# Substitutions in a minibinder against a Pasteurellaceae beta-ketoacyl synthase domain protein

The target was a Pasteurellaceae protein containing a beta-ketoacyl synthase N-terminal domain. Its site centred on a largely hydrophobic helical surface, bordered by loops with both polar and nonpolar side chains. All structures and changes in binding described here were computed, not measured.

Target sequence: MEVIAEFQVTEQLDDKTLRQRLKELGVDARRLSRFTQLALLGALNLREFVNGESAVYLGSNFNSPSKFYKMFNNLLQEHLPSPLDFMANINNAAVFQIAQSLDLQGAGIFLALEKHEMAKLFDLAELDLAPNQTALIGWVFEHPQQHQQDESCWWVVRGL

Starting binder, a helical chain of 84 residues: GLKEKLVNIFEVAQKDPELKRKQNEAFQELGEAYGAGELNKEKAVQMLRSLQNDVKEEVAKGNSSEAKEEFIQALEDFIKELEQ

In the starting model, the binder's first two helices lay across the target helix bearing F68, Y69, M71, F72 and L75, and reached the target loops around N61, F86, E114 and P144. Each design was made from, and compared with, the best sequence so far, termed the parent sequence.

## F10R and E11R

Together, F10R and E11R were expected to lower affinity for the target sharply. In the binder's first helix, F10 had rested against target S64, P65, F68 and P144, and E11 against P144 and Q145. The variant could not be placed on the target with confidence, so its contacts were unknown. Putting a charge where an aromatic ring had met a mostly nonpolar surface was a plausible cause, but the two substitutions were not separated. Both were discarded.

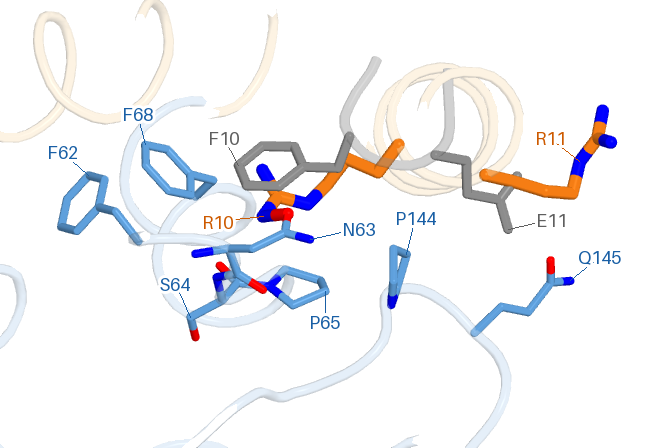
F10R and E11R near target P65, F68, P144 and Q145, with old side chains in gray, new ones in orange and target residues in blue. In every panel, a dashed line is a polar contact in that particular model; the discussion ignores those that don't recur across predictions.

## F27A

For F27A, the model expected binding to hold. F27, in the binder's second helix, had touched target F68 and F72, whereas alanine reached only F68. The ring may have been dispensable because other binder residues, including L6, L48 and F78, also covered F72. With no gain predicted, the parent sequence was kept.

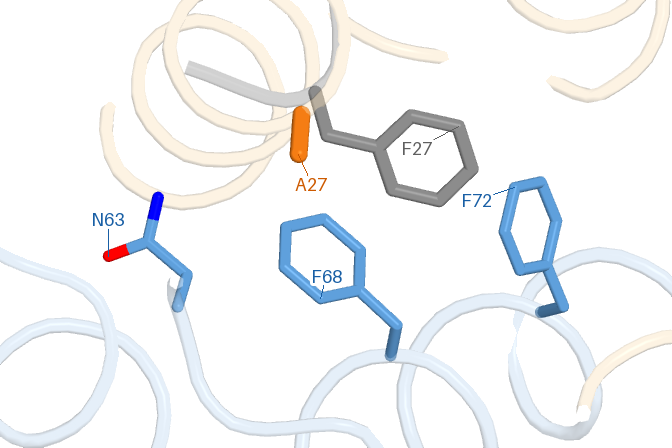
F27A beside target F68 and F72.

## G37W

The G37W variant was predicted to bind about as well as the parent sequence. G37, in the loop after the binder's second helix, had only grazed target F86, and tryptophan lay against P81 instead. A ring against proline can be favorable, but this peripheral contact apparently added little, and the substitution was not retained.

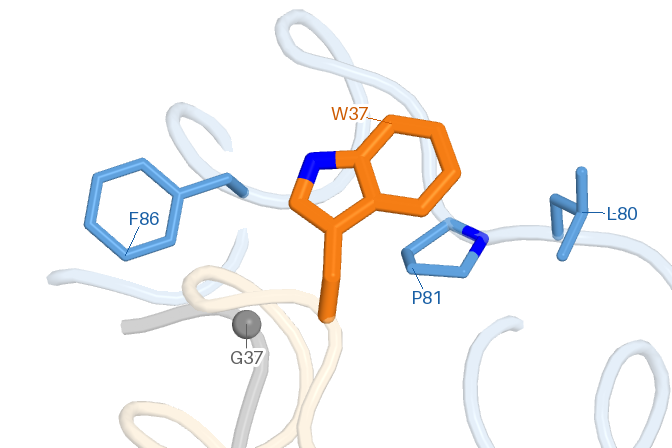
G37W near target L80, P81 and F86.

## Y34M

According to the prediction, Y34M bound much like the parent sequence. Y34, in the binder's second helix, had contacted target M71, L75, P81, F86 and N89 and formed a hydrogen bond to N74. Methionine kept only the contact with M71. The contacts did not explain why so much could be lost at so little cost. Tyrosine remained in place.

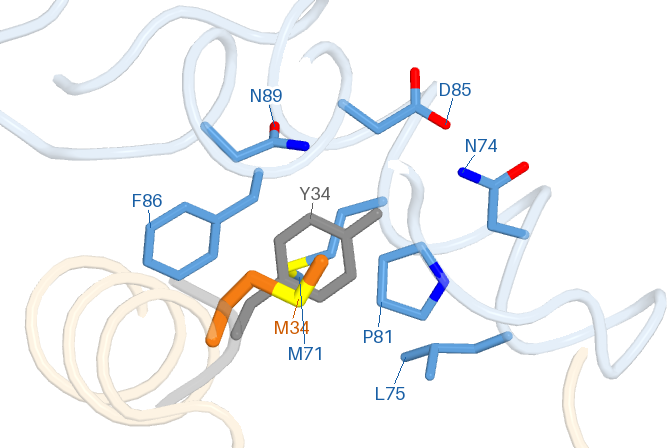
Y34M among target M71, N74, L75, P81 and F86.

## Q14M

The computed verdict on Q14M was a probable gain in affinity. Glutamine in the binder's first helix had made only glancing contact with target F141 and P144, while methionine settled against both. A flexible, nonpolar side chain presumably suited these rings better than an amide, which is costly to remove from water. Although binder F10 lost contact with target S64, this design became the parent sequence.

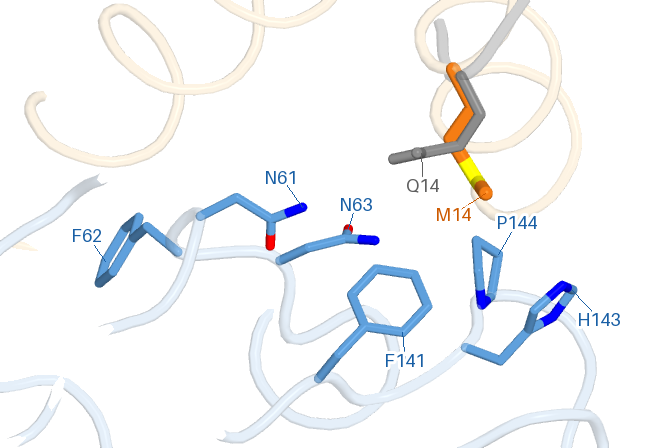
Q14M beside target F141, H143 and P144.

## K20A, F27I and Y34R

K20A, F27I and Y34R, all in the binder's second helix, were expected to lower affinity greatly. K20 had touched target N61 and formed a salt bridge with E114, but alanine made no lasting contact. Isoleucine at position 27 kept target F68 and lost F72. Arginine at position 34 touched M71 and F86 but gave up the tyrosine's hydrogen bonds to N74 and, in this parent sequence, D85.

Positions 27 and 34 had each tolerated a different substitution, which cast suspicion on the lost salt bridge. A charge beside the nonpolar M71 could also have contributed. None of the three was kept.

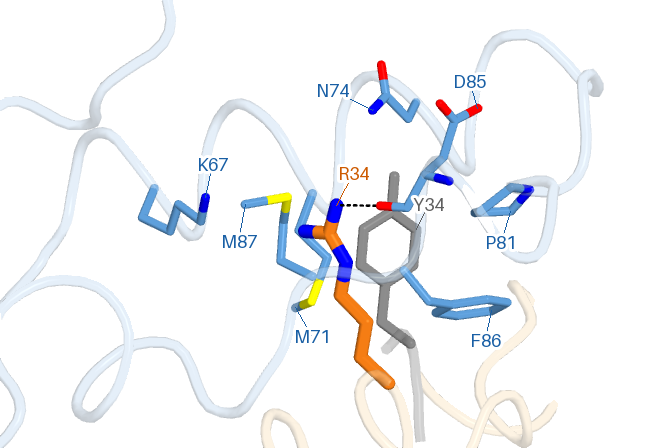
Y34R near target M71, N74, D85 and F86.

## E11R and L82M

For E11R with L82M, the model expected binding to fall. Binder E11 had contacted target P144 and Q145, with a hydrogen bond to the latter, while arginine merely touched Q145. In the binder's fourth helix, methionine at position 82 preserved the leucine's contacts with F72 and L76. The larger visible loss was thus at position 11, although neither substitution was isolated. The parent sequence was unchanged.

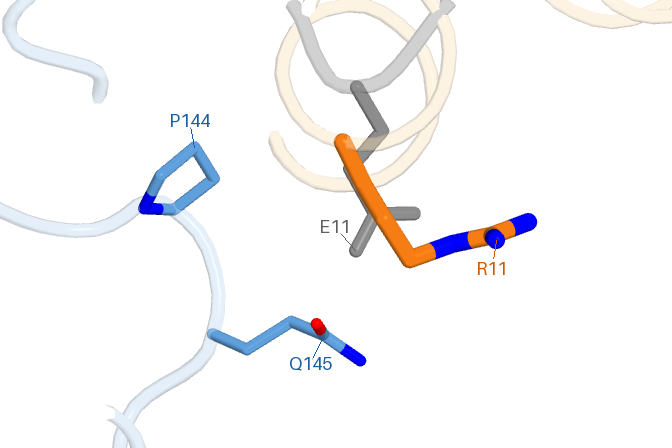
E11R beside target P144 and Q145.

## K20R and K41R

The variant with K20R and K41R was predicted to bind more avidly than the parent sequence. Binder R20 kept the contact with target N61 and the salt bridge with E114, and also reached F62. In the third helix, R41 lay against target L76, where lysine had only brushed L75 and L76. Binder F10 and M14 also gained contact with F62, while a few contacts elsewhere lapsed.

Arginine's broad, flat guanidinium group can pair with a carboxylate while lying against an aromatic ring, which may have suited the surface around E114 and F62. The credit could not be divided, and both substitutions were carried forward.

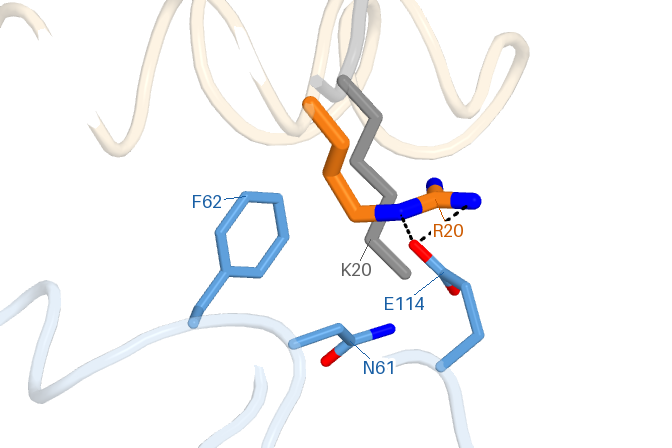
K20R with target N61, F62 and E114.

## L6N, L30T and Q84S

According to the prediction, the combination of L6N, L30T and Q84S bound about as well as the parent sequence. In the binder's first helix, L6 had met target F68, Y69 and F72. Asparagine kept Y69 and formed a hydrogen bond to the backbone of P65. In the second helix, L30T exchanged contact with F72 for contact with M71, and the terminal position 84 stayed clear of the target. New contacts, including binder F10 with target F68, may have offset the lost hydrophobic packing. The set was not adopted.

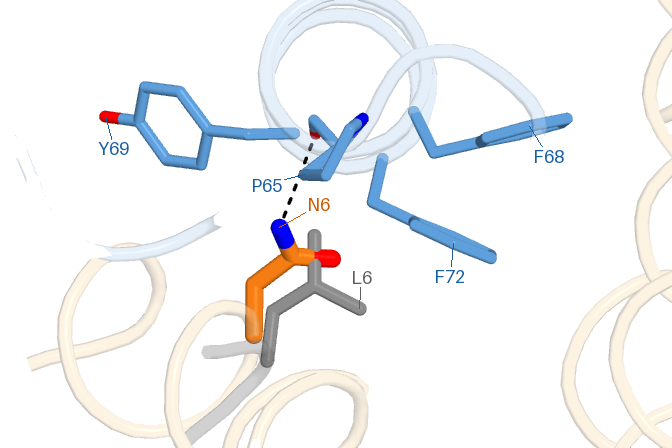
L6N near target P65, F68, Y69 and F72.

## F10Y, L39D and E81Q

The computed verdict on F10Y, L39D and E81Q was probably no real difference in affinity. Binder Y10 preserved the ring's contacts with target F62, P65 and P144 and added hydrogen bonds to the backbone of N63 and S64. In the binder loop, L39 had lain against M71 and L75, but aspartate only skimmed L75. Position 81, in the fourth helix, remained at the fringe of target L76. A gain at position 10 may have cancelled a loss at 39, or each may have mattered little. The parent sequence was kept.

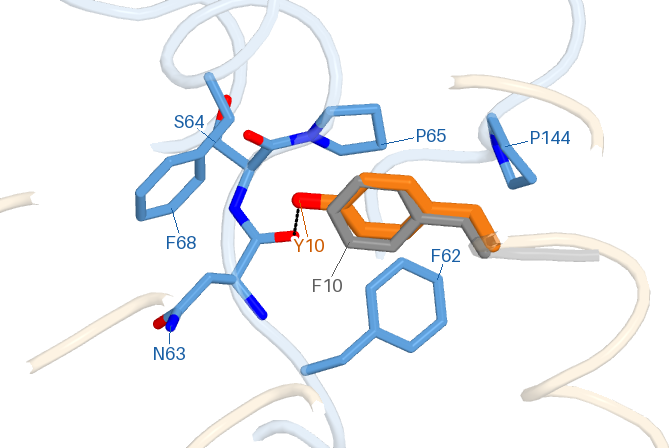
F10Y beside target F62, N63, S64, P65 and P144.

## R20F, G35Q and L48K

R20F, G35Q and L48K together were expected to lower affinity severely, and no reliable arrangement of the complex emerged. In the parent sequence, R20 had paired with target E114, G35 at the end of the second helix had grazed F86, and L48 in the third helix had touched F72. Phenylalanine could not form the salt bridge, and lysine brought a charge to a hydrophobic position. Either might have accounted for the result, and the effect of G35Q was unknown. All three were discarded.

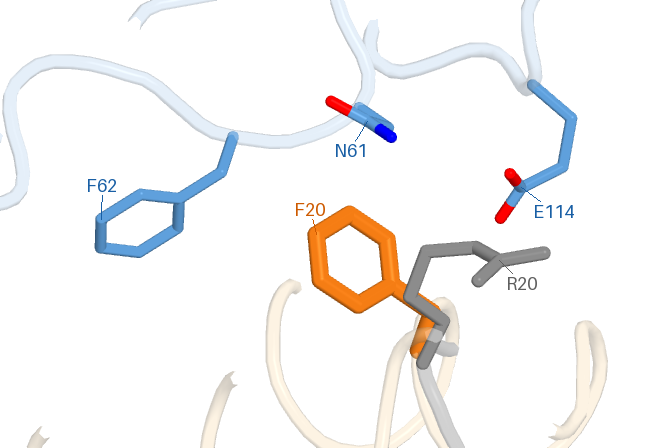
R20F near target N61, F62 and E114.

## R20Q

For R20Q alone, the model expected binding to fall steeply. Glutamine lost the salt bridge with target E114 and made only marginal contact with N61, E114 and F141. Binder R20 had also touched target F62, and that contact disappeared along with those of F10 and M14 to the same ring. A neutral, polar side chain evidently could not replace a long cationic one, consistent with the earlier designs containing alanine or phenylalanine here. Arginine was retained.

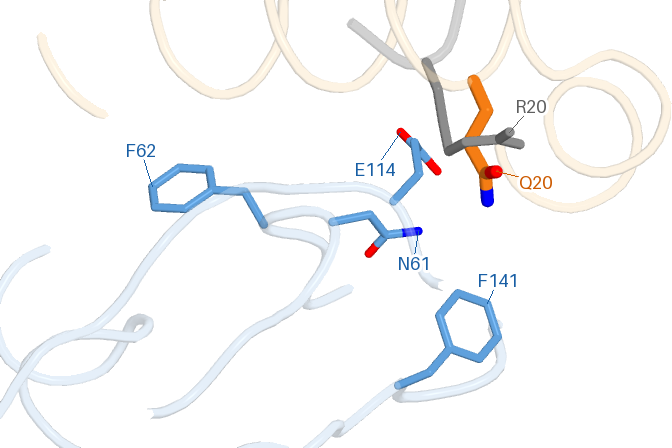
R20Q near target N61, F62, E114 and F141.

## L6N

The variant carrying only L6N was predicted to bind less avidly than the parent sequence. The leucine's contacts with target F68, Y69 and F72 vanished, and this time asparagine found no stable partner. Binder V7 also lost P144 and Q145, although N8 gained a hydrogen bond to the P144 backbone.

When accompanied by L30T and Q84S, the same asparagine had bonded to the target backbone with no predicted net cost. Its effect therefore seemed to depend on context, making leucine the more dependable partner for these aromatic rings. The substitution was dropped.

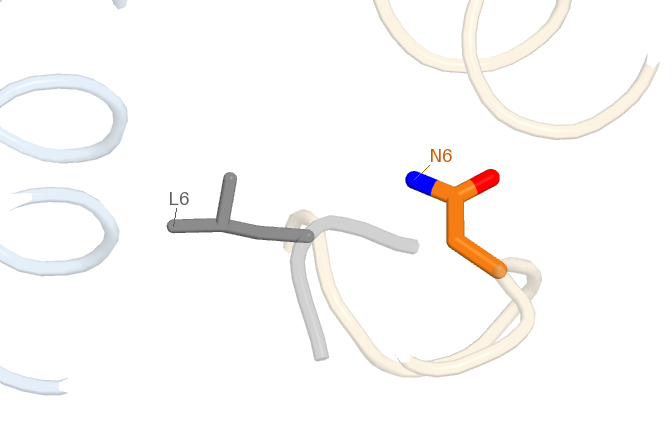
L6N, with the old binder laid onto the new pose and no target residue near enough to be drawn.

## L2A, P17E and G35D

According to the prediction, the variant with L2A, P17E and G35D bound better than the parent sequence. Where binder G35 had hardly reached target F86, aspartate lay against F86, M87 and A88 and formed hydrogen bonds to the backbone of M87 and A88. Exposed backbone amides in a loop are natural partners for a carboxylate.

At the start of the second helix, P17 had only brushed target E114. Glutamate formed a hydrogen bond to H116, although it sat close to the like charge of E114, and binder R21 gained a salt bridge with target E117. L2A gave up contacts with F72 and N73. The new polar interactions plausibly outweighed these drawbacks, but no substitution could be credited individually. All three entered the parent sequence.

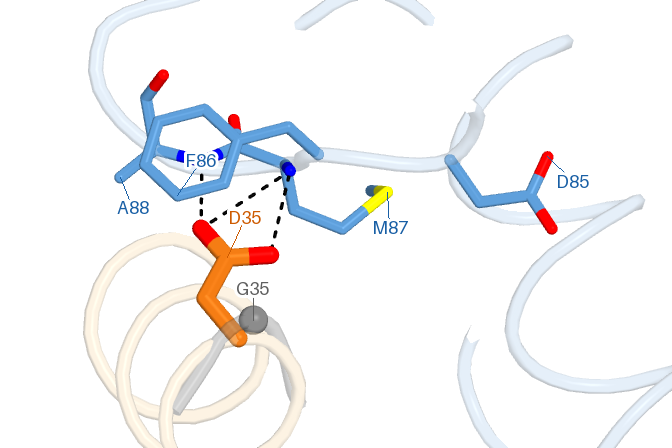
G35D beside target F86, M87 and A88.

## M14W, R20E and F78Y

The computed verdict on M14W, R20E and F78Y was a large loss of affinity, with no trustworthy placement of the binder. R20E set a negative charge opposite target E114, a likely liability given the result for R20Q. Tryptophan may also have crowded the space M14 had occupied among target F62, F141, H143 and P144. F78Y added a hydroxyl to a fourth-helix ring that had contacted F72. None was retained.

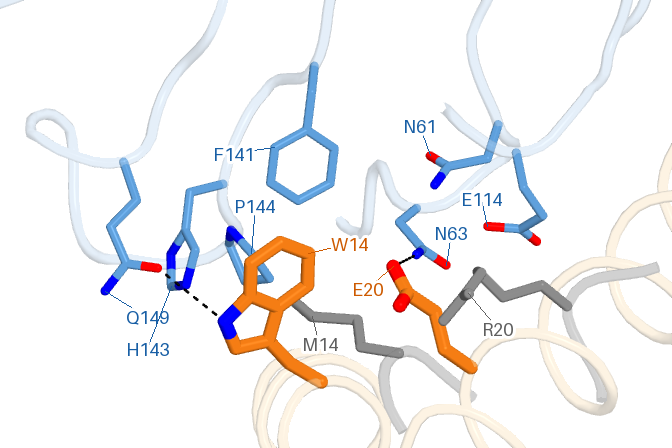
M14W and R20E near target E114, F141, H143 and P144.

## The resulting binder

The best design carried L2A, Q14M, P17E, K20R, G35D and K41R. It was predicted to bind far better than the starting binder, with a confidently modelled interface.

Final sequence: GAKEKLVNIFEVAMKDEELRRKQNEAFQELGEAYDAGELNREKAVQMLRSLQNDVKEEVAKGNSSEAKEEFIQALEDFIKELEQ

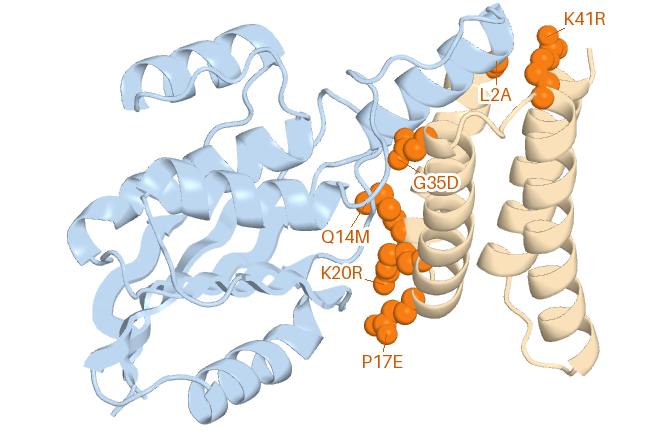
The final complex, with the target in pale blue, the binder in pale orange and side chains that differ from the start as orange spheres.

## What the predictions favored

The predictions most clearly favored a long, positive side chain at binder position 20, opposite target E114, and a flexible nonpolar one at position 14, against F141 and P144. Arginine and methionine filled these roles, and each position was tested once in isolation. The predictions also favored leucine at position 6 against target Y69 and F72, and were compatible with either phenylalanine or tyrosine at position 10.

Around this core, the favored combinations placed aspartate at position 35 against the backbone of target M87 and A88, glutamate at 17 beside H116, and arginine at 41 against L76. Positions 27, 34 and 37 each tolerated a marked change in size, so more contact did not always mean stronger predicted binding.

The chief thing to avoid was loss or reversal of the positive charge at position 20. Arginine at 10 or 11, tryptophan at 14 and lysine at 48 were also suspect, although each appeared only alongside other substitutions.